Student: The target is a TIR domain-containing protein from Vitis vinifera.

Target sequence: MDDQLRRGQEISPALVKAIEESRFSVIVFSKNYASSTWCLEELVKIIDCTMAMGHAALPVFYNMDPSHVRKQTGSFAQAFAKHEEVYKEQMEKVIKWRVALTEAANISGWDSRARHGVTMPRYPWTDGPEYITQCPI

Starting antibody Fv: VH: QVQLKESGPGLVAPSQSLSITCTVSGFSLLSSTVHWVRQPPGKGLEWLGVIPFSGSTYYNSALMSRLSINRDNSKSQVFLKLNSLQTDDTAIYYCARERLSGPNRIDYWGQGTLVTVSA VL: DIQMTQSPASLSASVGETVTITCRASENVYSNVAWYQHKQGKSPQLLVYNADSLDEGVPSRFSGSGSGTQFSLKINSLQPEDFGSYYCQHSFKLPRTFGGGTKLEIK

The two are predicted to dock like this:
């Protein structure tokens, strides 16, 4: 079964509301993140909320070089090669996914590989309720 | 050199529709957020709506039944449409860019276009 | 919707004076407030974002402060080019409402 059956899955209105009512969204990037178009659509909505509503986002890079997320290399390169073939008549969708990944990786975050004792950054605008990504590791 | 420029009809009759085109340069609509704001004569600024990089649209609730925002990324254009015009829709209309990264701020504005709704 | 109550509505001051404009949000917006300057016949210009961060190129005589529901814009040692209208805006949620504005006039 290929990505066409997963293509176009929309984030539920309840999930959109949860993101919009938070102040702070936690995103966990792992090796297989970019293979899920639903996870990429969740990310697009999280980044929309940081743009439209001043929400903060905290990316966590789980066993993953942030540059691979920012540049869509490594395992992300393979995922995007497939997306570009599957969605070649809808390339704006793929571009939006790449923009969302790049912007998320540009945010100061927590890299689990980098070092023992890496602490979460303090965000002066992140007091308030949090949203945690529904995407599995 | 980020630039935005509004182009509108100038004078429109009540009950008709208003269409304004915002043409942008120096940045991509796929990596930025565009807002629409208006200022009626003698009054303050009123936020109308926004189209983020994703192309989703969000509107001022007081206007959302009459207002639509669309874009054409290949032409670097954002469109505002306001239906069922009333005379109190007379205003200077602005489009403005918000940076995708960092704390939210609208940093570049078009010069504005005056639209007068008059019988 | 979050209301932004801005005061005063108008203010007269002389060159060299220091003025303060305030803005109150009807609910907690944390630090998600920006300040804009709008002169007649020109486009609005960003001064301050995130409550207290000065935009690039804005003179240091401008400063913002506040969090939660109370916010201020302070202009030290007014210059002739500072006269015009000033607006606060929150960006905490939609709609992104503006304050009613403060018209700063020469005394």
């Amino acid at each position: 079964m290929d990505d066409q059956l997963r293509r176009g899955q929309e984030i539920s209105p309840a999930l959109v509301k949860a993101i919009e009512e938070s102040r702070f969204s936690v995103i966990v990037f792992s090796k297989n993140y970019a293979s899920s178009t639903w996870c990429l659509e969740e990310l697009v909505k999280i980044i929309d909320c940081t743009m439209a509503m001043g929400h903060a986002a905290l990316p966590v890079f789980y066993n993953m070089d942030p540059s691979h997320v920012r540049k869509q290399t490594g395992s992300f390169a393979q995922a995007f090669a497939k997306h570009e073939e599957v969605y070649k008549e809808q390339m704006e969708k793929v571009i939006k996914w790449r923009v969302a990944l790049t912007e998320a990786a540009n945010i100061s975050g927590w890299d689990s590989r980098a070092r023992h004792g890496v602490t979460m950054p303090r965000y002066p605008w992140t007091d308030g309720p949090e949203y945690i990504t529904q995407c599995p590791i | 050199q980020v630039q935005l420029k509004e182009s509108g009809p100038g004078l429109v009759a009540p009950s008709q529709s208003l269409s304004i085109t915002c043409t942008v340069s120096g940045f991509s609509l796929l990596s930025s957020t565009v807002h629409w704001v208006r200022q009626p004569p003698g009054k303050g600024l009123e936020w109308l709506g926004v189209i983020p990089f994703s192309g989703s649209t969000y509107y001022n609730s007081a206007l959302m039944s009459r207002l639509s925002i669309n874009r054409d990324n290949s032409k670097s254009q954002v469109f505002l449409k306001l239906n069922s015009l009333q005379t109190d829709d007379t205003a200077i209309y602005y489009c403005a860019r918000e940076r995708l990264s960092g704390p939210n701020r609208i940093d570049y504005w078009g010069q504005g276009t005056l639209v007068t709704v008059s019988a | 919707d979050i209301q932004m109550t801005q005061s005063p509505a108008s203010l007269s001051a002389s060159v060299g004076e220091t003025v303060t404009i305030t803005c109150r949000a009807s609910e907690n917006v944390y630090s998600n407030v920006a300040w804009y300057q709008h002169k007649q016949g020109k486009s609005p210009q960003l001064l301050v974002y995130n409550a207290d961060s000065l935009d690039e190129g804005v003179p240091s005589r401008f400063s913002g402060s506040g969090s939660g529901t109370q916010f201020s814009l302070k202009i030290n040692s007014l210059q002739p080019e500072d006269f015009g209208s000033y607006y606060c805006q929150h960006s905490f949620k939609l709609p992104r409402t503006f304050g009613g504005g403060t018209k700063l006039e020469i005394k």

All structures and binding outcomes here are predicted, and none are measured.

With each chain numbered sequentially, what does VL F92Y/K93E do?

Tutor: Predicted affinity stays about the same. The pose shifts, but VL Y92 rests against target R23 just as the phenylalanine does. VL E93 only grazes target R23 and M53, which may be why reversing the charge matters so little. The starting design stays.

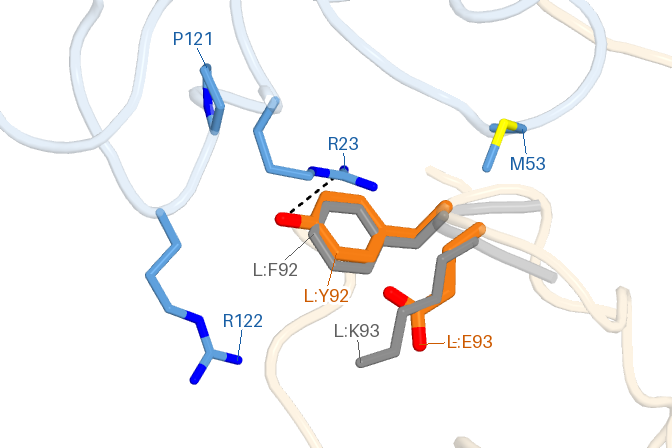
VL F92Y/K93E near target R23 and M53, with the old binder overlaid on the new pose, old side chains gray, new ones orange and target residues blue. These views use one predicted model apiece and draw its polar contacts as dashes; only those that persist from model to model count as bonds in the text.

Student: What about VL S91N?

Tutor: The modelled interaction is essentially unchanged. Both small polar residues sit at the fringe of target M53 and G54. Elsewhere, VH S101 gains a hydrogen bond to target E103 while some packing is lost, and the mutation is not kept.

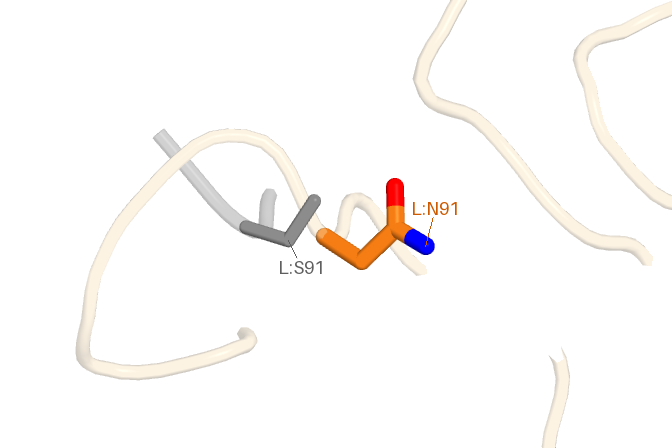
A close-up of VL S91N.

Student: And VH S54K/S56Q, in CDR-H2?

Tutor: Predicted affinity falls sharply, and the variant cannot be placed reliably on the target. In the starting design, VH S54 hydrogen-bonds to target D48 and, through its backbone, to target K96, while VH S56 lies near that aspartate. Lysine might seem a good partner for an acid, but the longer side chains may not fit here. Neither mutation can be blamed alone.

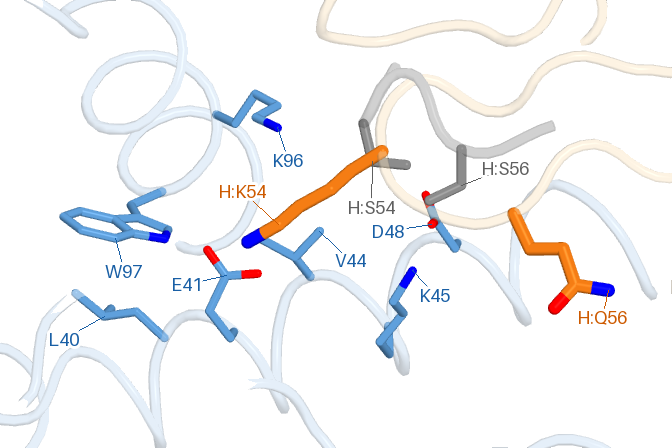
VH S54K/S56Q overlaid on the earlier pose, near target V44, K45, D48 and K96.

Student: How does VH R99H fare?

Tutor: It is expected to neither help nor hurt. This CDR-H3 arginine only brushes target M51, and histidine makes no consistent contact, so there seems to be little to lose.

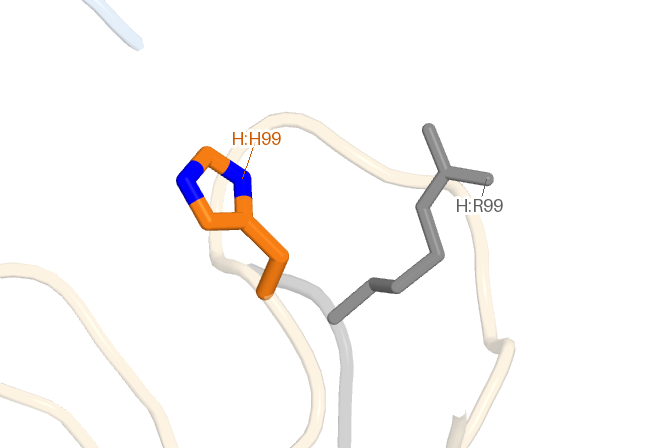
A close-up of VH R99H.

Student: What happens with VH F53S/VL S91Y?

Tutor: The pair is predicted to destabilize the complex greatly, leaving no dependable pose. VH F53 normally nestles among target V44, I47, D48, K96, V99 and A100, a largely hydrophobic helical surface that serine could hardly cover. That is a plausible cause, although a bulky tyrosine at VL 91 could also interfere where the smaller asparagine is tolerated.

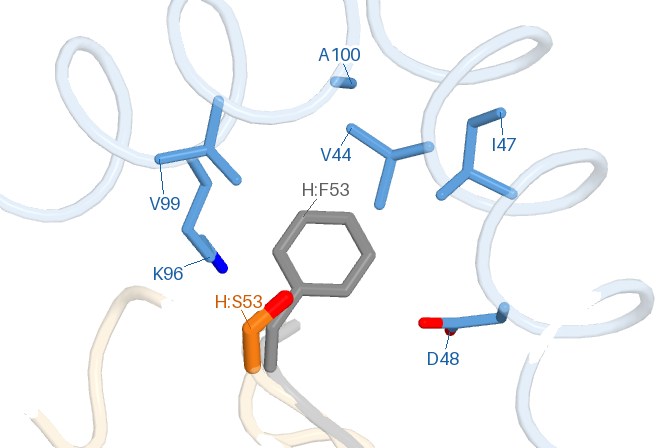
VH F53S overlaid on the earlier pose, among target V44, I47, D48, K96, V99 and A100.

Student: What does VL R96W do in CDR-L3?

Tutor: Predicted affinity holds level. The arginine lies against target A52 and hydrogen-bonds to its backbone, whereas tryptophan finds no lasting contact in a shifted pose. The contacts do not explain why that loss is tolerated.

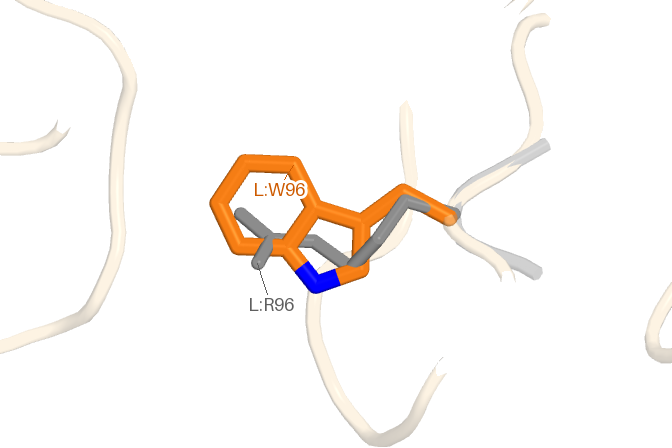
VL R96W, with the old binder overlaid on the new pose.

Student: And VH L100Y?

Tutor: The modelled interaction is about as strong as before. The CDR-H3 leucine touches target M51 and E103, and tyrosine keeps only the latter. As the pose moves, VL Y30 trades target D127 for P124 and VL R96 loses its hydrogen bond, so the larger ring seems to rearrange contacts for no net benefit.

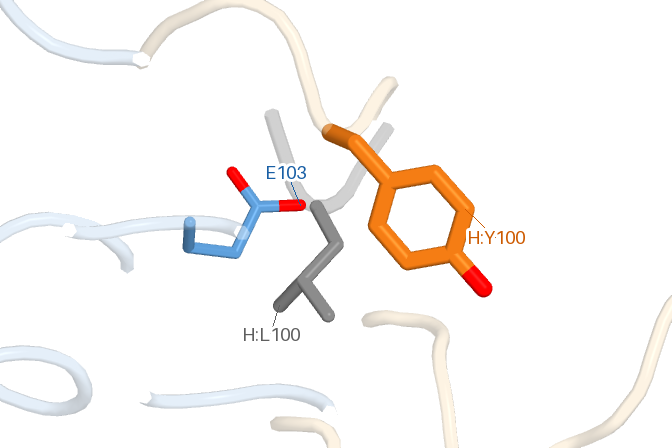
VH L100Y beside target E103, with the old binder overlaid on the new pose.

Student: What about VL N32S, in CDR-L1?

Tutor: Predicted affinity hardly moves. The asparagine only skims target R23, M53 and G54, so withdrawing to a shorter serine probably costs little. The starting design remains the best design so far.

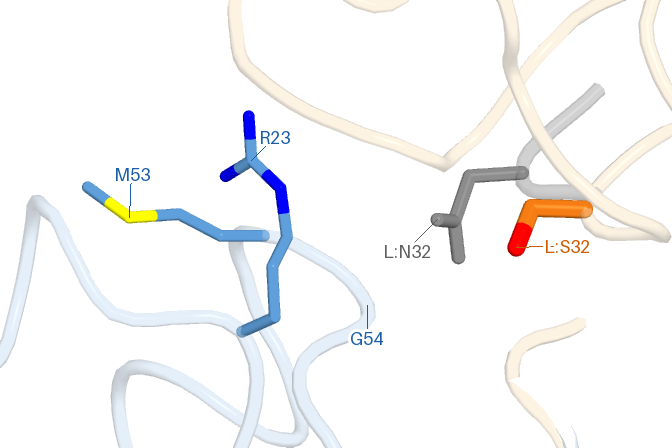
VL N32S near target R23, M53 and G54.

Student: How does VH S101G/P103Y fare?

Tutor: Predicted affinity rises, and both CDR-H3 mutations are carried forward. VH S101 is only loosely in touch with target M51 and E103, but the glycine backbone hydrogen-bonds to that glutamate. Neither proline nor tyrosine at VH 103 holds a contact at this stage. Adding glycine and removing proline may free the loop to present its backbone, though their effects are not separated.

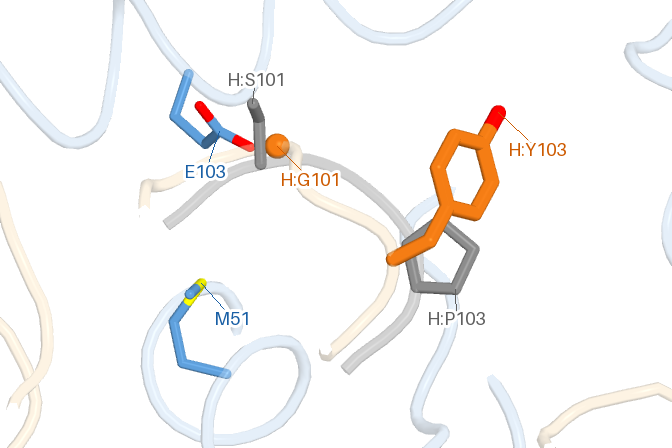
VH S101G/P103Y near target M51 and E103.

Student: On that background, what does VH S56G/E98Q do?

Tutor: It leaves predicted affinity much the same and is set aside. VH S56 by now hydrogen-bonds to target D48, which glycine gives up. VH 98 goes from leaning on target M51 to hydrogen-bonding with its backbone, while VH N104 loses its bond to the target T50 backbone. The gains and losses may cancel.

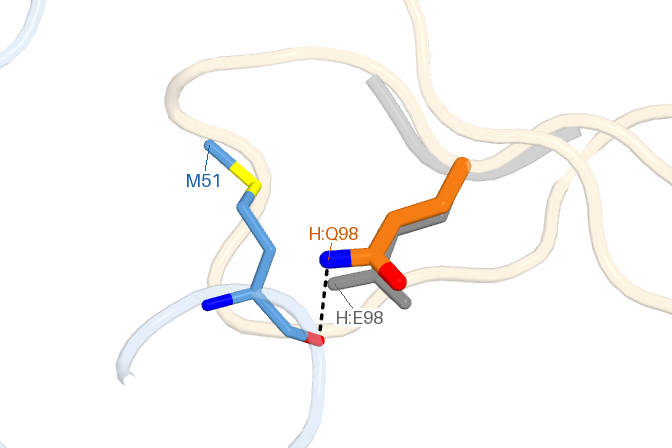
VH E98Q beside target M51.

Student: And VH T33N/VL L94T?

Tutor: The modelled interaction gets stronger, making this the best design so far. VL L94 lies against target M53, whereas threonine settles on target A52 and hydrogen-bonds to its backbone through both backbone and side chain. The pose shifts, bringing VH V50, P52 and Y58 onto target M51 as VH L100 lets go. VH 33 remains marginal to that methionine, so the contacts point to the threonine, but no variant isolates it.

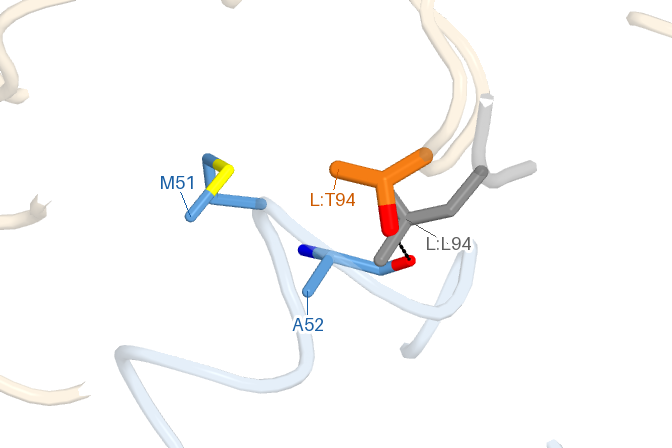
VL L94T near target M51 and A52, with the old binder overlaid on the new pose.

Student: What comes of VH Y103P/VL F92G?

Tutor: This pair is expected to hurt. In the best design so far, VH Y103 rests on target W110, and VL F92 lies against target G54 with a hydrogen bond between their backbones. Those contacts vanish, and the pose shifts, taking CDR-H2 off target M51. Glycine may loosen CDR-L3 while proline constrains CDR-H3, and either could contribute.

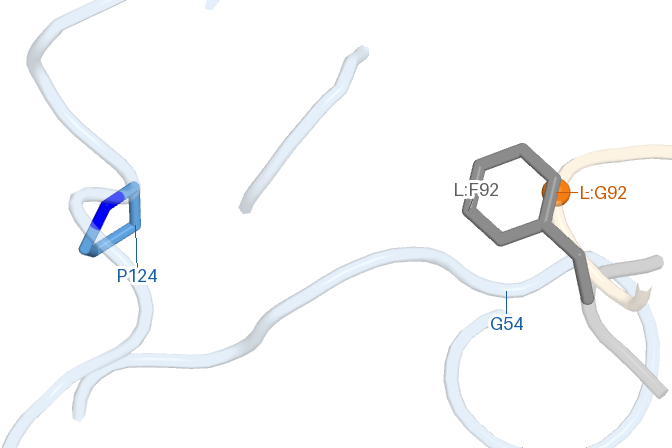
VL F92G near target G54 and P124.

Student: What about VL R96I?

Tutor: Predicted affinity decreases. The arginine now touches target M51 and hydrogen-bonds to its backbone. The short, nonpolar isoleucine does neither, and the binder moves. Since tryptophan is tolerated in the starting design, the arginine may matter more in the newer pose, or the position may need a large side chain.

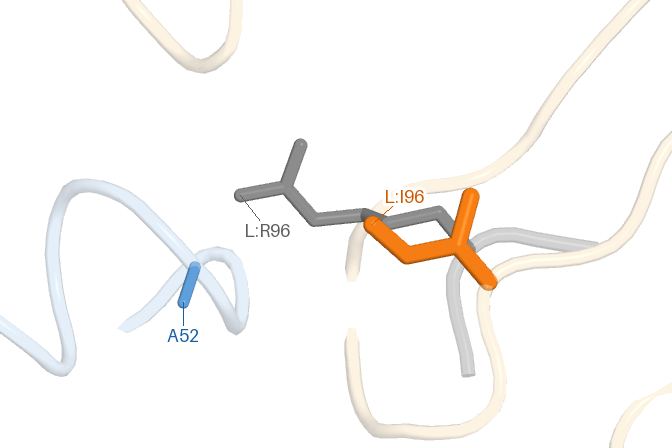
VL R96I near target A52, with the old binder overlaid on the new pose.

Student: How does VH G102P turn out?

Tutor: No real change in affinity is predicted. Glycine has no regular partner, and proline just reaches target N106. VH L100 regains target E103, while VH S54 loses its backbone bond to target K96 and some nearby packing slips. The loop appears to accept stiffening here without profiting from it.

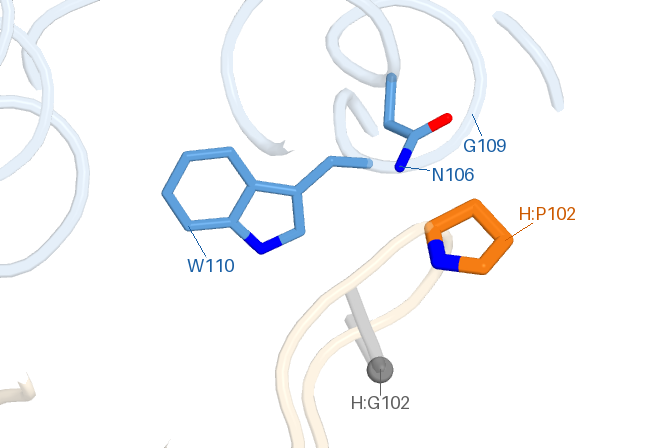
VH G102P near target N106, G109 and W110, with the old binder overlaid on the new pose.

Student: And VH Y103I/VL T94N?

Tutor: The complex is predicted to be about equally stable. Isoleucine loses the contact with target W110. Asparagine gives up the threonine's side-chain contacts with target A52 but preserves the bond between backbones, suggesting that this may be the more important feature of VL 94. Neither mutation is kept.

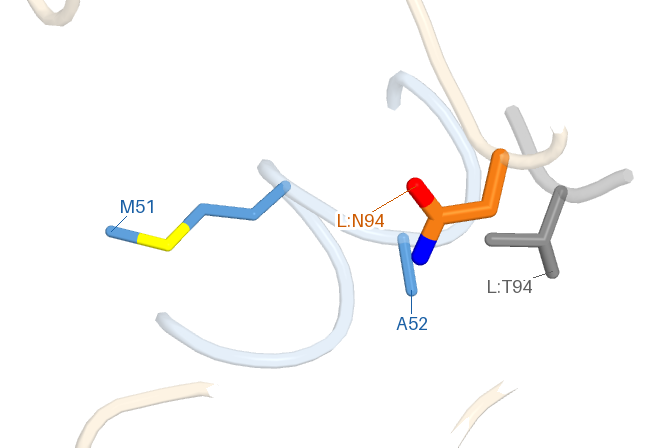
VL T94N beside target M51 and A52.

Student: What does VH Y103E/VL D52T do?

Tutor: Predicted affinity is steady, so the best design so far stands. The variant loses both the tyrosine's packing against target W110 and the salt bridge from VL D52, in CDR-L2, to target R113. No new contact accounts for this tolerance, so perhaps both interactions are peripheral.

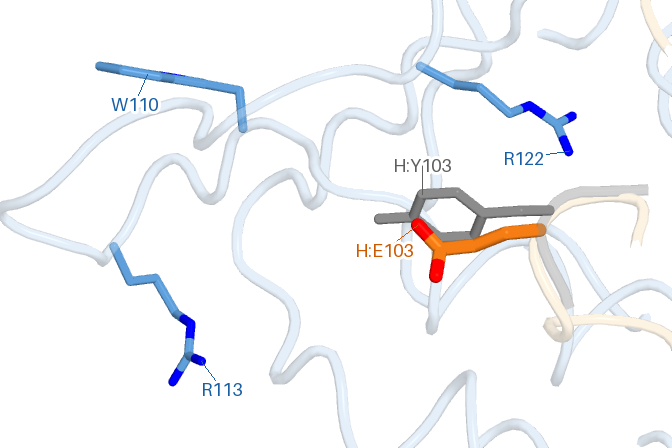
VH Y103E near target W110, R113 and R122.

Student: What about VH P52L?

Tutor: It is predicted to stabilize the complex and is kept. Proline contacts target M51, and leucine reaches target D48 as well. VH F53 and L100 also close onto the methionine, and VL Y30 gains target R122, although some packing is lost, including VH F53 against target V44. The longer, more flexible hydrophobic side chain probably helps enclose target M51.

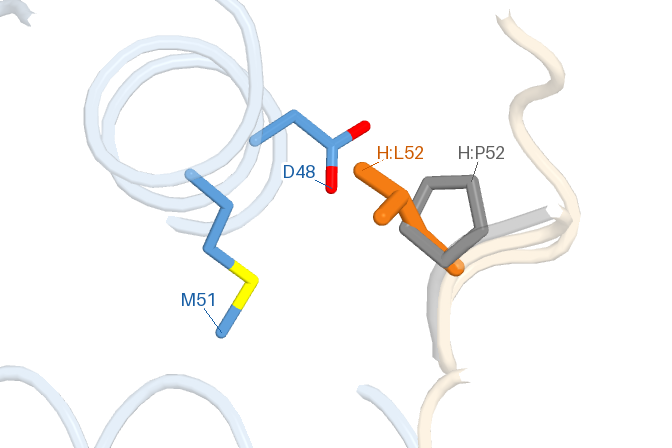
VH P52L beside target D48 and M51.

Student: Which design is best overall?

Tutor: The one carrying VH T33N/P52L/S101G/P103Y and VL L94T. Its predicted affinity is far higher than the starting design's, and its interface is modelled with confidence.

Final sequence: VH: QVQLKESGPGLVAPSQSLSITCTVSGFSLLSSNVHWVRQPPGKGLEWLGVILFSGSTYYNSALMSRLSINRDNSKSQVFLKLNSLQTDDTAIYYCARERLGGYNRIDYWGQGTLVTVSA VL: DIQMTQSPASLSASVGETVTITCRASENVYSNVAWYQHKQGKSPQLLVYNADSLDEGVPSRFSGSGSGTQFSLKINSLQPEDFGSYYCQHSFKTPRTFGGGTKLEIK

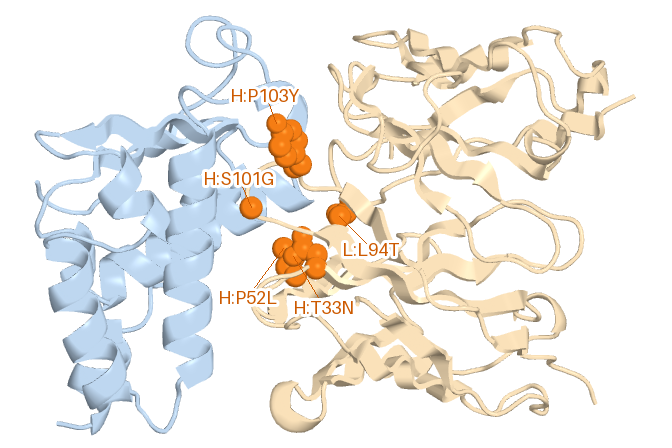
The whole final complex, with the target pale blue, the binder pale orange and side chains that differ from the start as orange spheres.

Student: So what does this target want from a binder?

Tutor: The predictions favor hydrophobic cover for target M51, supplied by VH L52, F53 and L100, with the aromatic VH F53 also spanning target I47, K96, V99 and A100. Beside that patch they favor small residues, with VH S54 and S56 hydrogen-bonding to target D48.

Backbone hydrogen bonds also accompany the predicted gains: glycine at VH 101 reaches target E103, and a compact polar residue at VL 94 meets target A52. The models support keeping an aromatic ring at VL 92, near target G54, and arginine at VL 96. Contacts with target W110 and R113 appear more dispensable.

They argue against isoleucine at VL 96 and against three paired changes: long side chains at VH 54 and 56, serine at VH 53 with tyrosine at VL 91, and proline at VH 103 with glycine at VL 92.